User: The target is sarcosine oxidase subunit gamma from Alphaproteobacteria.

Target sequence: MTIQRHDFTNGPFLLEELGSSPRFSLRVKQENRAALAEALGLELPDRVSHKSGAGGTEVLCTGPDEWVILVPEAGRQVLIAAGAEAYARIPHSLVEISDREITLRLSGPQALTALTAACPRDVDALPAGRAVRTLFDSATVILWRDGPDSFRMDVWRSFLPHVRAILAKVSAELKAGL

Starting minibinder: MSDNESLRFYVELISQLIREGEYEAAMIAYELMMRRLEKVEGEEAAELLREARELKKEIERRFANQ

The predicted pose of the binder on its target:
Amino acid sequence: MTIQRHDFTNGPFLLEELGSSPRFSLRVKQENRAALAEALGLELPDRVSHKSGAGGTEVLCTGPDEWVILVPEAGRQVLIAAGAEAYARIPHSLVEISDREITLRLSGPQALTALTAACPRDVDALPAGRAVRTLFDSATVILWRDGPDSFRMDVWRSFLPHVRAILAKVSAELKAGL
Amino acid sequence: MSDNESLRFYVELISQLIREGEYEAAMIAYELMMRRLEKVEGEEAAELLREARELKKEIERRFANQ
């Protein structure tokens, strides 16, 4: 049996499956945030939904003491080593969560419209350069807005078929003018 | 905050990654090290910075010869 992906190329928005990338959950008490940021060579934003990053590394504040860190594949071993070195001096939790999620990229002039079909309100209110933990239908996702018409959605693997099916249906409806 | 242990760790990590042929990882480790160095002062920090910059040149040379 051949499993085919819906072809979004000629549709109202482009959907690309970027696969899994190295992703970590970082937790540290606020009094240790600045010291840990220095030790890891990262900015740890102190406002939820604010992010930082350079060189393919992205850090998103998801709670008062919690961040999600995305690194390039080559950076996986670097971050693990840096975290392990810092732990004795600056207690924290750094846990890799890469294997549970797949990243989808949605782009094009109707990408926002497609997201609003299944997301609660306020997707339109998300500024470019920000990200938010939210729902896509019944699936918890992290939605990144990289530009006016460019988004990434991090989806648990178990929800991926459901999310793709909704997006395919929305794509077909938008293409048909419904 | 004036603790040079992190700088020494990064210099050693970069060197090890170069020896292992992991040049992309070595460059990432270099970039992490450099993001905070504007605030670090002192003779040992200056020496570690110079060493890291020499290691970066070696990384770039190895990429150019790939």

Reply: All structures and outcomes here come from computation, not from experiment.

User: Briefly, what do S to P at position 6 and R to M at position 36 do to binding?

Reply: They improve predicted binding, making this variant the current lead. In the binder's first helix, S6 only grazes target R89, whereas P6 rests on target A39. In its second helix, M36 keeps arginine's contact with target E38 and adds G41. The extra packing may outweigh binder E5 approaching the like-charged target E85, but neither substitution is tested alone.

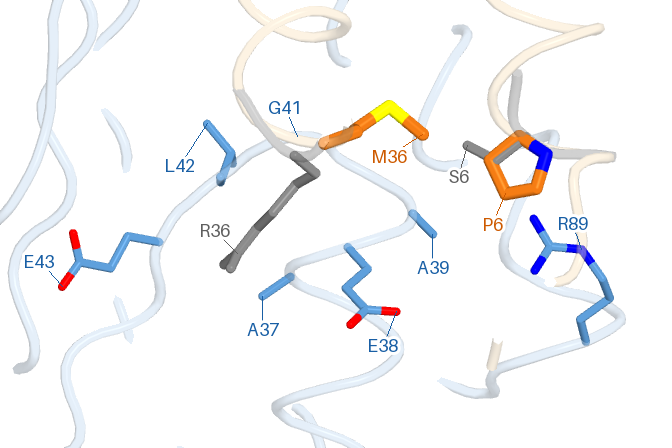
S to P at position 6 and R to M at position 36 (old side chains gray, new orange), with target E38, A39, G41 and R89 in blue. Each close-up shows one of several predicted models, with close polar atoms joined by dashes; some don't hold up in repeat predictions, and the text doesn't count them.

User: Do L to A at positions 13 and 32 and E to A at position 24 strengthen the binder's hold?

Reply: No, predicted binding gets far weaker, so the lead stays. Binder L13 brushes target V78 and A81, E24 meets target A74, and L32 meets target G41. The variant has no reliable pose, perhaps because alanines are too short to preserve that packing.

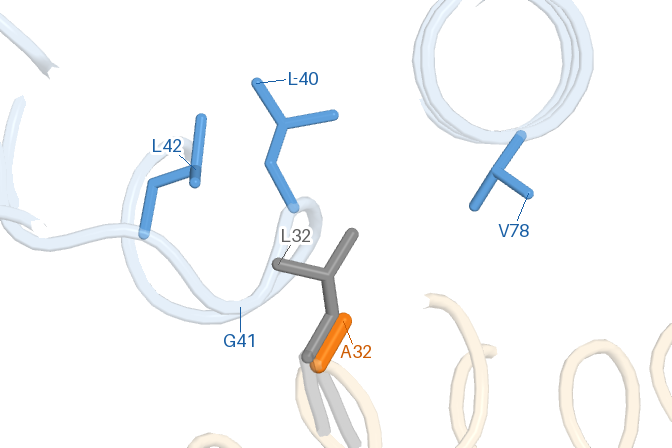
L to A at position 32, overlaid on the earlier pose, near target L40, G41 and V78.

User: Imagine the current lead with only F to I at position 9 and L to F at position 32. How would affinity compare?

Reply: Predicted affinity is far lower. The lead's F9 lies against target A81, A82 and E85, and its L32 against G41. Losing one ring and adding another may spoil the fit, though no dependable pose shows how.

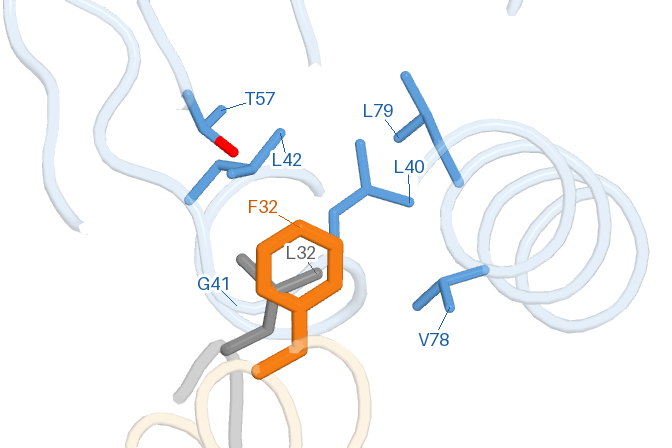
L to F at position 32, near target L40, G41 and V78.

User: Should a variant with F to Y at position 9, L to V at position 17 and A to R at position 29 bind worse than the current lead?

Reply: Yes, far worse by prediction, with no settled placement. The lead's small A29 sits against target V78, where arginine could crowd the interface. The variant also adds a hydroxyl to binder F9 and shortens L17, which skims target Q77 and V78, so the cause is unresolved.

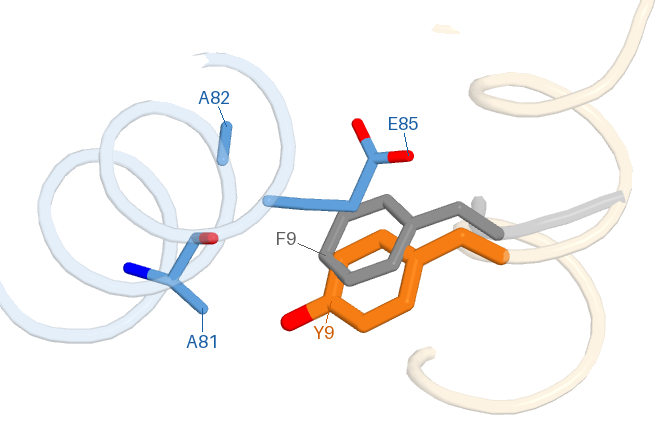
F to Y at position 9, overlaid on the earlier pose, near target A81, A82 and E85.

User: Briefly, how do L to Q at position 13, E to D at position 24 and R to F at position 35 affect binding?

Reply: They severely impair predicted binding and leave the pose uncertain. Glutamine puts a polar group near the nonpolar target V78 and A81, aspartate shortens the reach toward target A74, and phenylalanine replaces a flexible, charged side chain beside target G41. Any could contribute.

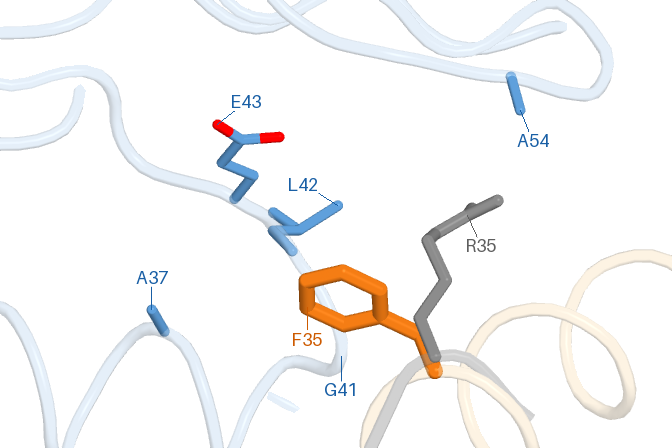
R to F at position 35, overlaid on the earlier pose, near target G41, E43 and A54.

User: Do Y to F at position 10 and A to M at position 25 tighten the hold?

Reply: No, modelled binding weakens, and neither is kept. Binder Y10 hydrogen-bonds to the backbone of target L40; F10, lacking the hydroxyl, instead meets target A81 and A82. Binder A25 touches target A74 and Q77, while M25 touches A74, G75 and V78. The binder shifts, and its F9 loses target A82 and E85. The new packing apparently fails to repay these losses.

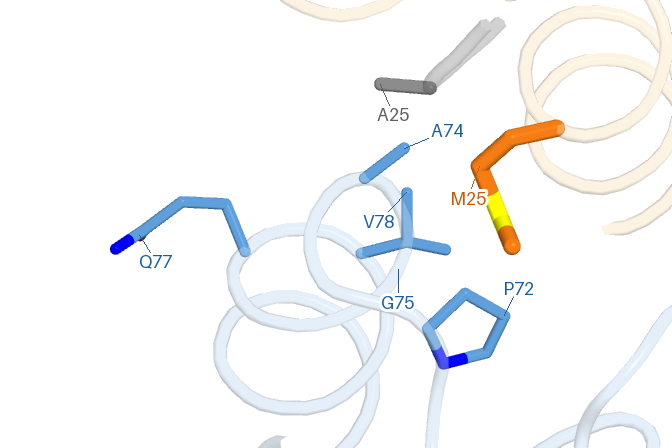
A to M at position 25, near target A74, G75, Q77 and V78.

User: Picture the current lead with E to R at position 22, I to L at position 28 and M to R at position 36. How does affinity compare?

Reply: Predicted affinity is far higher, and this becomes the current lead. In the binder's loop, E22 hardly reaches target Q77, but R22 hydrogen-bonds to it. Binder L28 retains target A74 while giving up isoleucine's contacts with P72 and G75. The pose shifts, and the restored R36 trades target G41 for A39 and forms a salt bridge with E85, albeit near the positive R89. The new polar bonds plausibly help, but R36 lacks that bridge in the starting design, so its value probably depends on the pose.

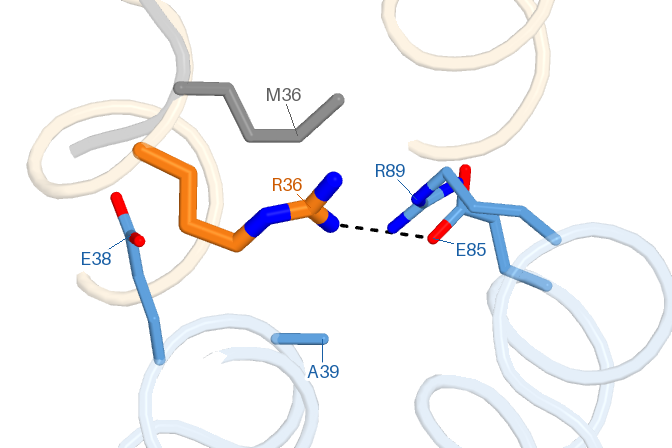
M to R at position 36, with the old binder overlaid on the new pose, near target E38, A39, E85 and R89.

User: In deciding what to keep, should we expect worse binding from P to S at position 6, L to F at position 37 and K to R at position 39?

Reply: No, it is predicted to bind better, and all three carry forward. Binder S6 keeps proline's contact with target E85 and adds a hydrogen bond, which proline cannot donate. That may explain why serine suits this pose, although the substitutions are not separated. Binder F37 just reaches target E85, where leucine makes no steady contact, and loop position 39 makes none either way.

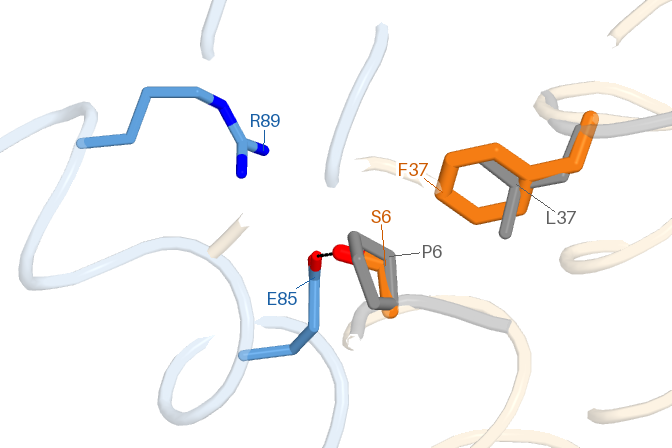
P to S at position 6 and L to F at position 37, near target E85 and R89.

User: In short, what do E to Q at position 24 and L to I at position 32 do?

Reply: They sharply impair computed binding. Binder position 24 touches target A74 either way. However, binder L32 nestles against target L40, while I32 only skims A39, L40, G41 and V78. Branching nearer the backbone may fit poorly, though the lost charge at position 24 could also matter.

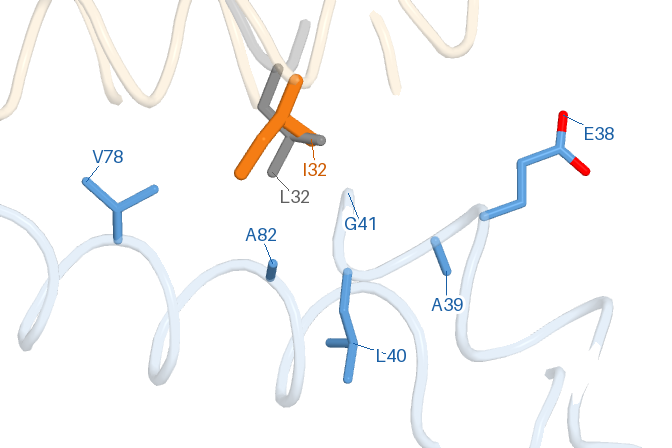
L to I at position 32, near target A39, L40, G41 and V78.

User: Do Y to H at position 10 and Q to L at position 16 strengthen binding?

Reply: No, it is expected to be far weaker, and no credible pose emerges. The lead's Y10 leans on target E85, while its Q16 grazes target Q77. Histidine offers less packing surface and leucine removes a polar group; either might be responsible.

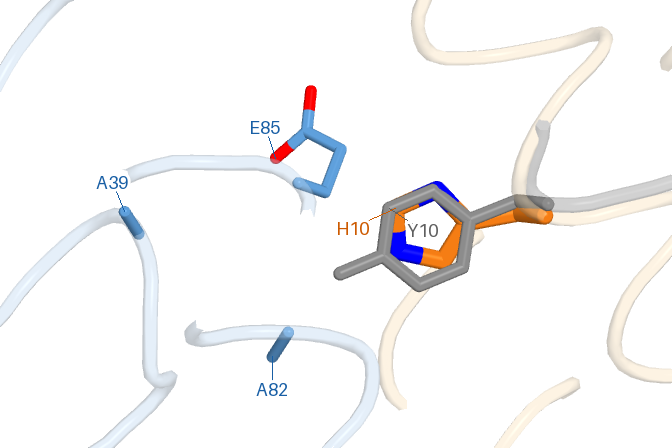
Y to H at position 10, near target A39, A82 and E85.

User: Suppose the current lead takes A to F at position 25, L to Y at position 28 and L to Q at position 32. How does affinity compare?

Reply: Modelled affinity is much lower, without a trustworthy pose. Binder A25 and L28 both sit against target A74, where large rings may not fit. Glutamine also makes the side chain facing target L40 polar, which could undermine that hydrophobic contact.

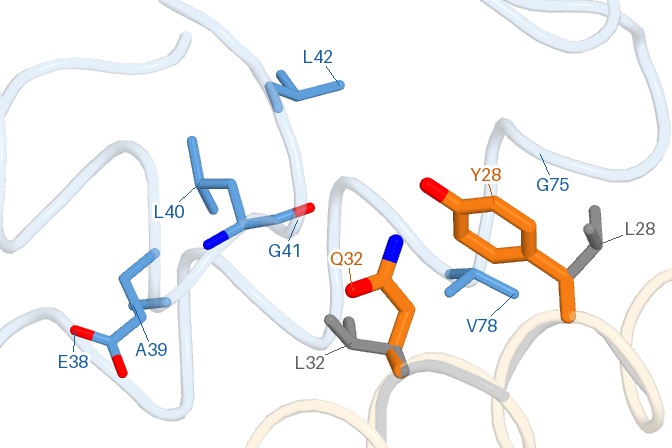
L to Q at position 32 and L to Y at position 28, overlaid on the earlier pose, near target L40, G75 and V78.

User: Should S to V at position 6, F to E at position 9 and R to Y at position 36 make binding worse?

Reply: Yes, far worse in the predictions, which cannot place it reliably. All three original residues engage target E85. Valine lacks serine's hydrogen-bonding hydroxyl, tyrosine cannot form the salt bridge, and glutamate replaces a packing ring with a charge that could repel E85.

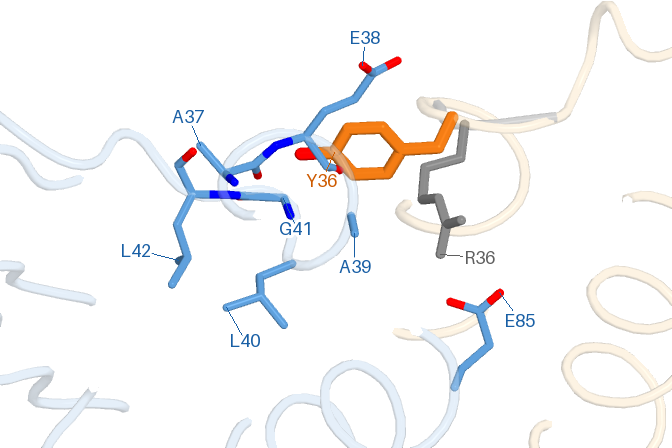
R to Y at position 36, overlaid on the earlier pose, near target E38, A39 and E85.

User: Briefly, what about E to Q at position 24, A to T at position 25 and A to V at position 29?

Reply: They greatly impair predicted binding. Binder E24 and A25 meet target A74, and A29 meets target V78. Branched replacements for the alanines may hold the helices apart, but there is no firm pose to confirm it.

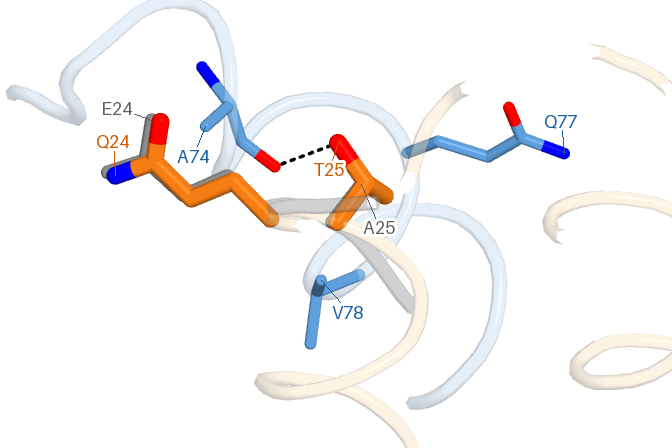
A to T at position 25 and E to Q at position 24, overlaid on the earlier pose, near target A74, Q77 and V78.

User: Do S to M at position 6, L to M at position 13 and R to Y at position 36 strengthen the hold?

Reply: No, computed binding is far weaker and the placement unresolved. The substitutions remove the groups through which binder S6 and R36 bond to target E85, and reshape L13's contact with target A81. Losing those bonds is a plausible cause.

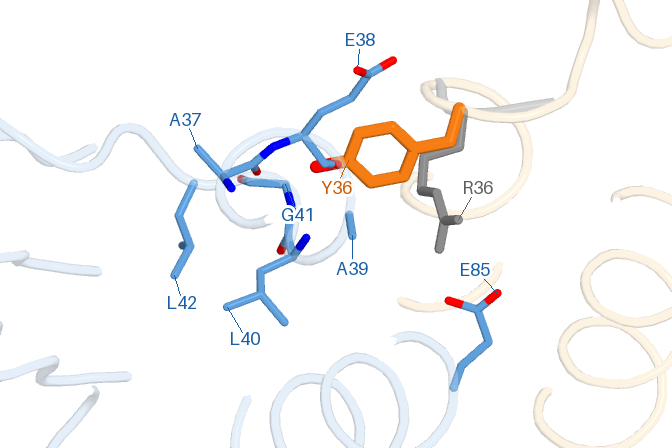
R to Y at position 36, overlaid on the earlier pose, beside target A39, L40 and E85.

User: Imagine Y to N at position 10, E to R at position 20 and R to H at position 35. How would affinity compare with the current lead?

Reply: It is predicted to be far lower, with no convincing pose. Asparagine removes the ring resting on target E85, and histidine may be too short to keep binder R35's hydrogen bond to the target's G41 backbone. Binder E20 scarcely meets target Q77, so contacts say little about its charge reversal.

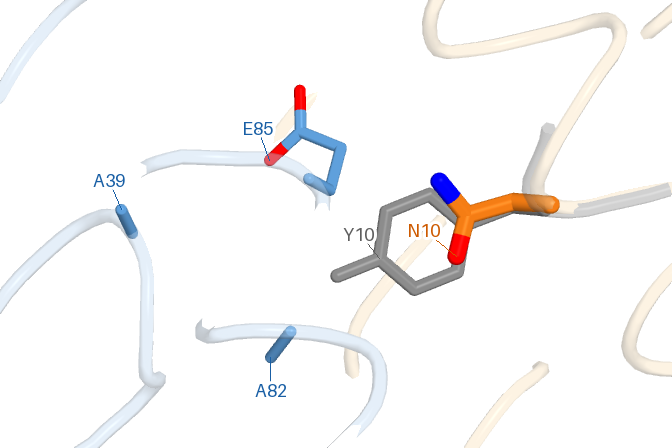
Y to N at position 10, overlaid on the earlier pose, near target A39, A82 and E85.

User: Which design comes out best overall?

Reply: The current lead, predicted to bind far better than the start: MSDNESLRFYVELISQLIREGRYEAAMLAYELMMRRFERVEGEEAAELLREARELKKEIERRFANQ

It carries E to R at position 22, I to L at position 28, L to F at position 37 and K to R at position 39. Positions 6 and 36 are back to their starting residues.

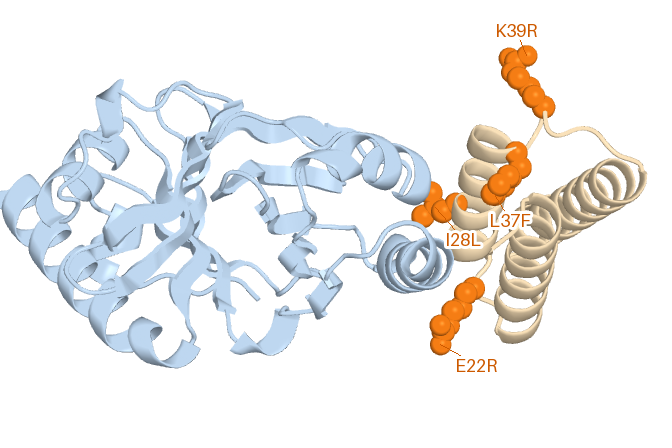
The final complex, with the target pale blue, the binder pale orange and side chains differing from the start as orange spheres.

User: What does this target want from a binder?

Reply: The predictions favor close nonpolar packing bordered by polar bonds. On the binder, that means aromatic F9 and Y10 against target E85, L13 against target A81, L28 against A74 and L32 against L40, with small alanines at binder positions 25 and 29 facing target A74 and V78. Around these, they favor binder S6 and a positive R36 bonding to target E85, R22 bonding to target Q77, and R35 reaching the target's G41 backbone.

They disfavor enlarging binder positions 25 and 29, replacing L32, altering the rings at 9 and 10, or removing the partners of target E85. Because every variant combines substitutions, these preferences for individual positions remain inferences.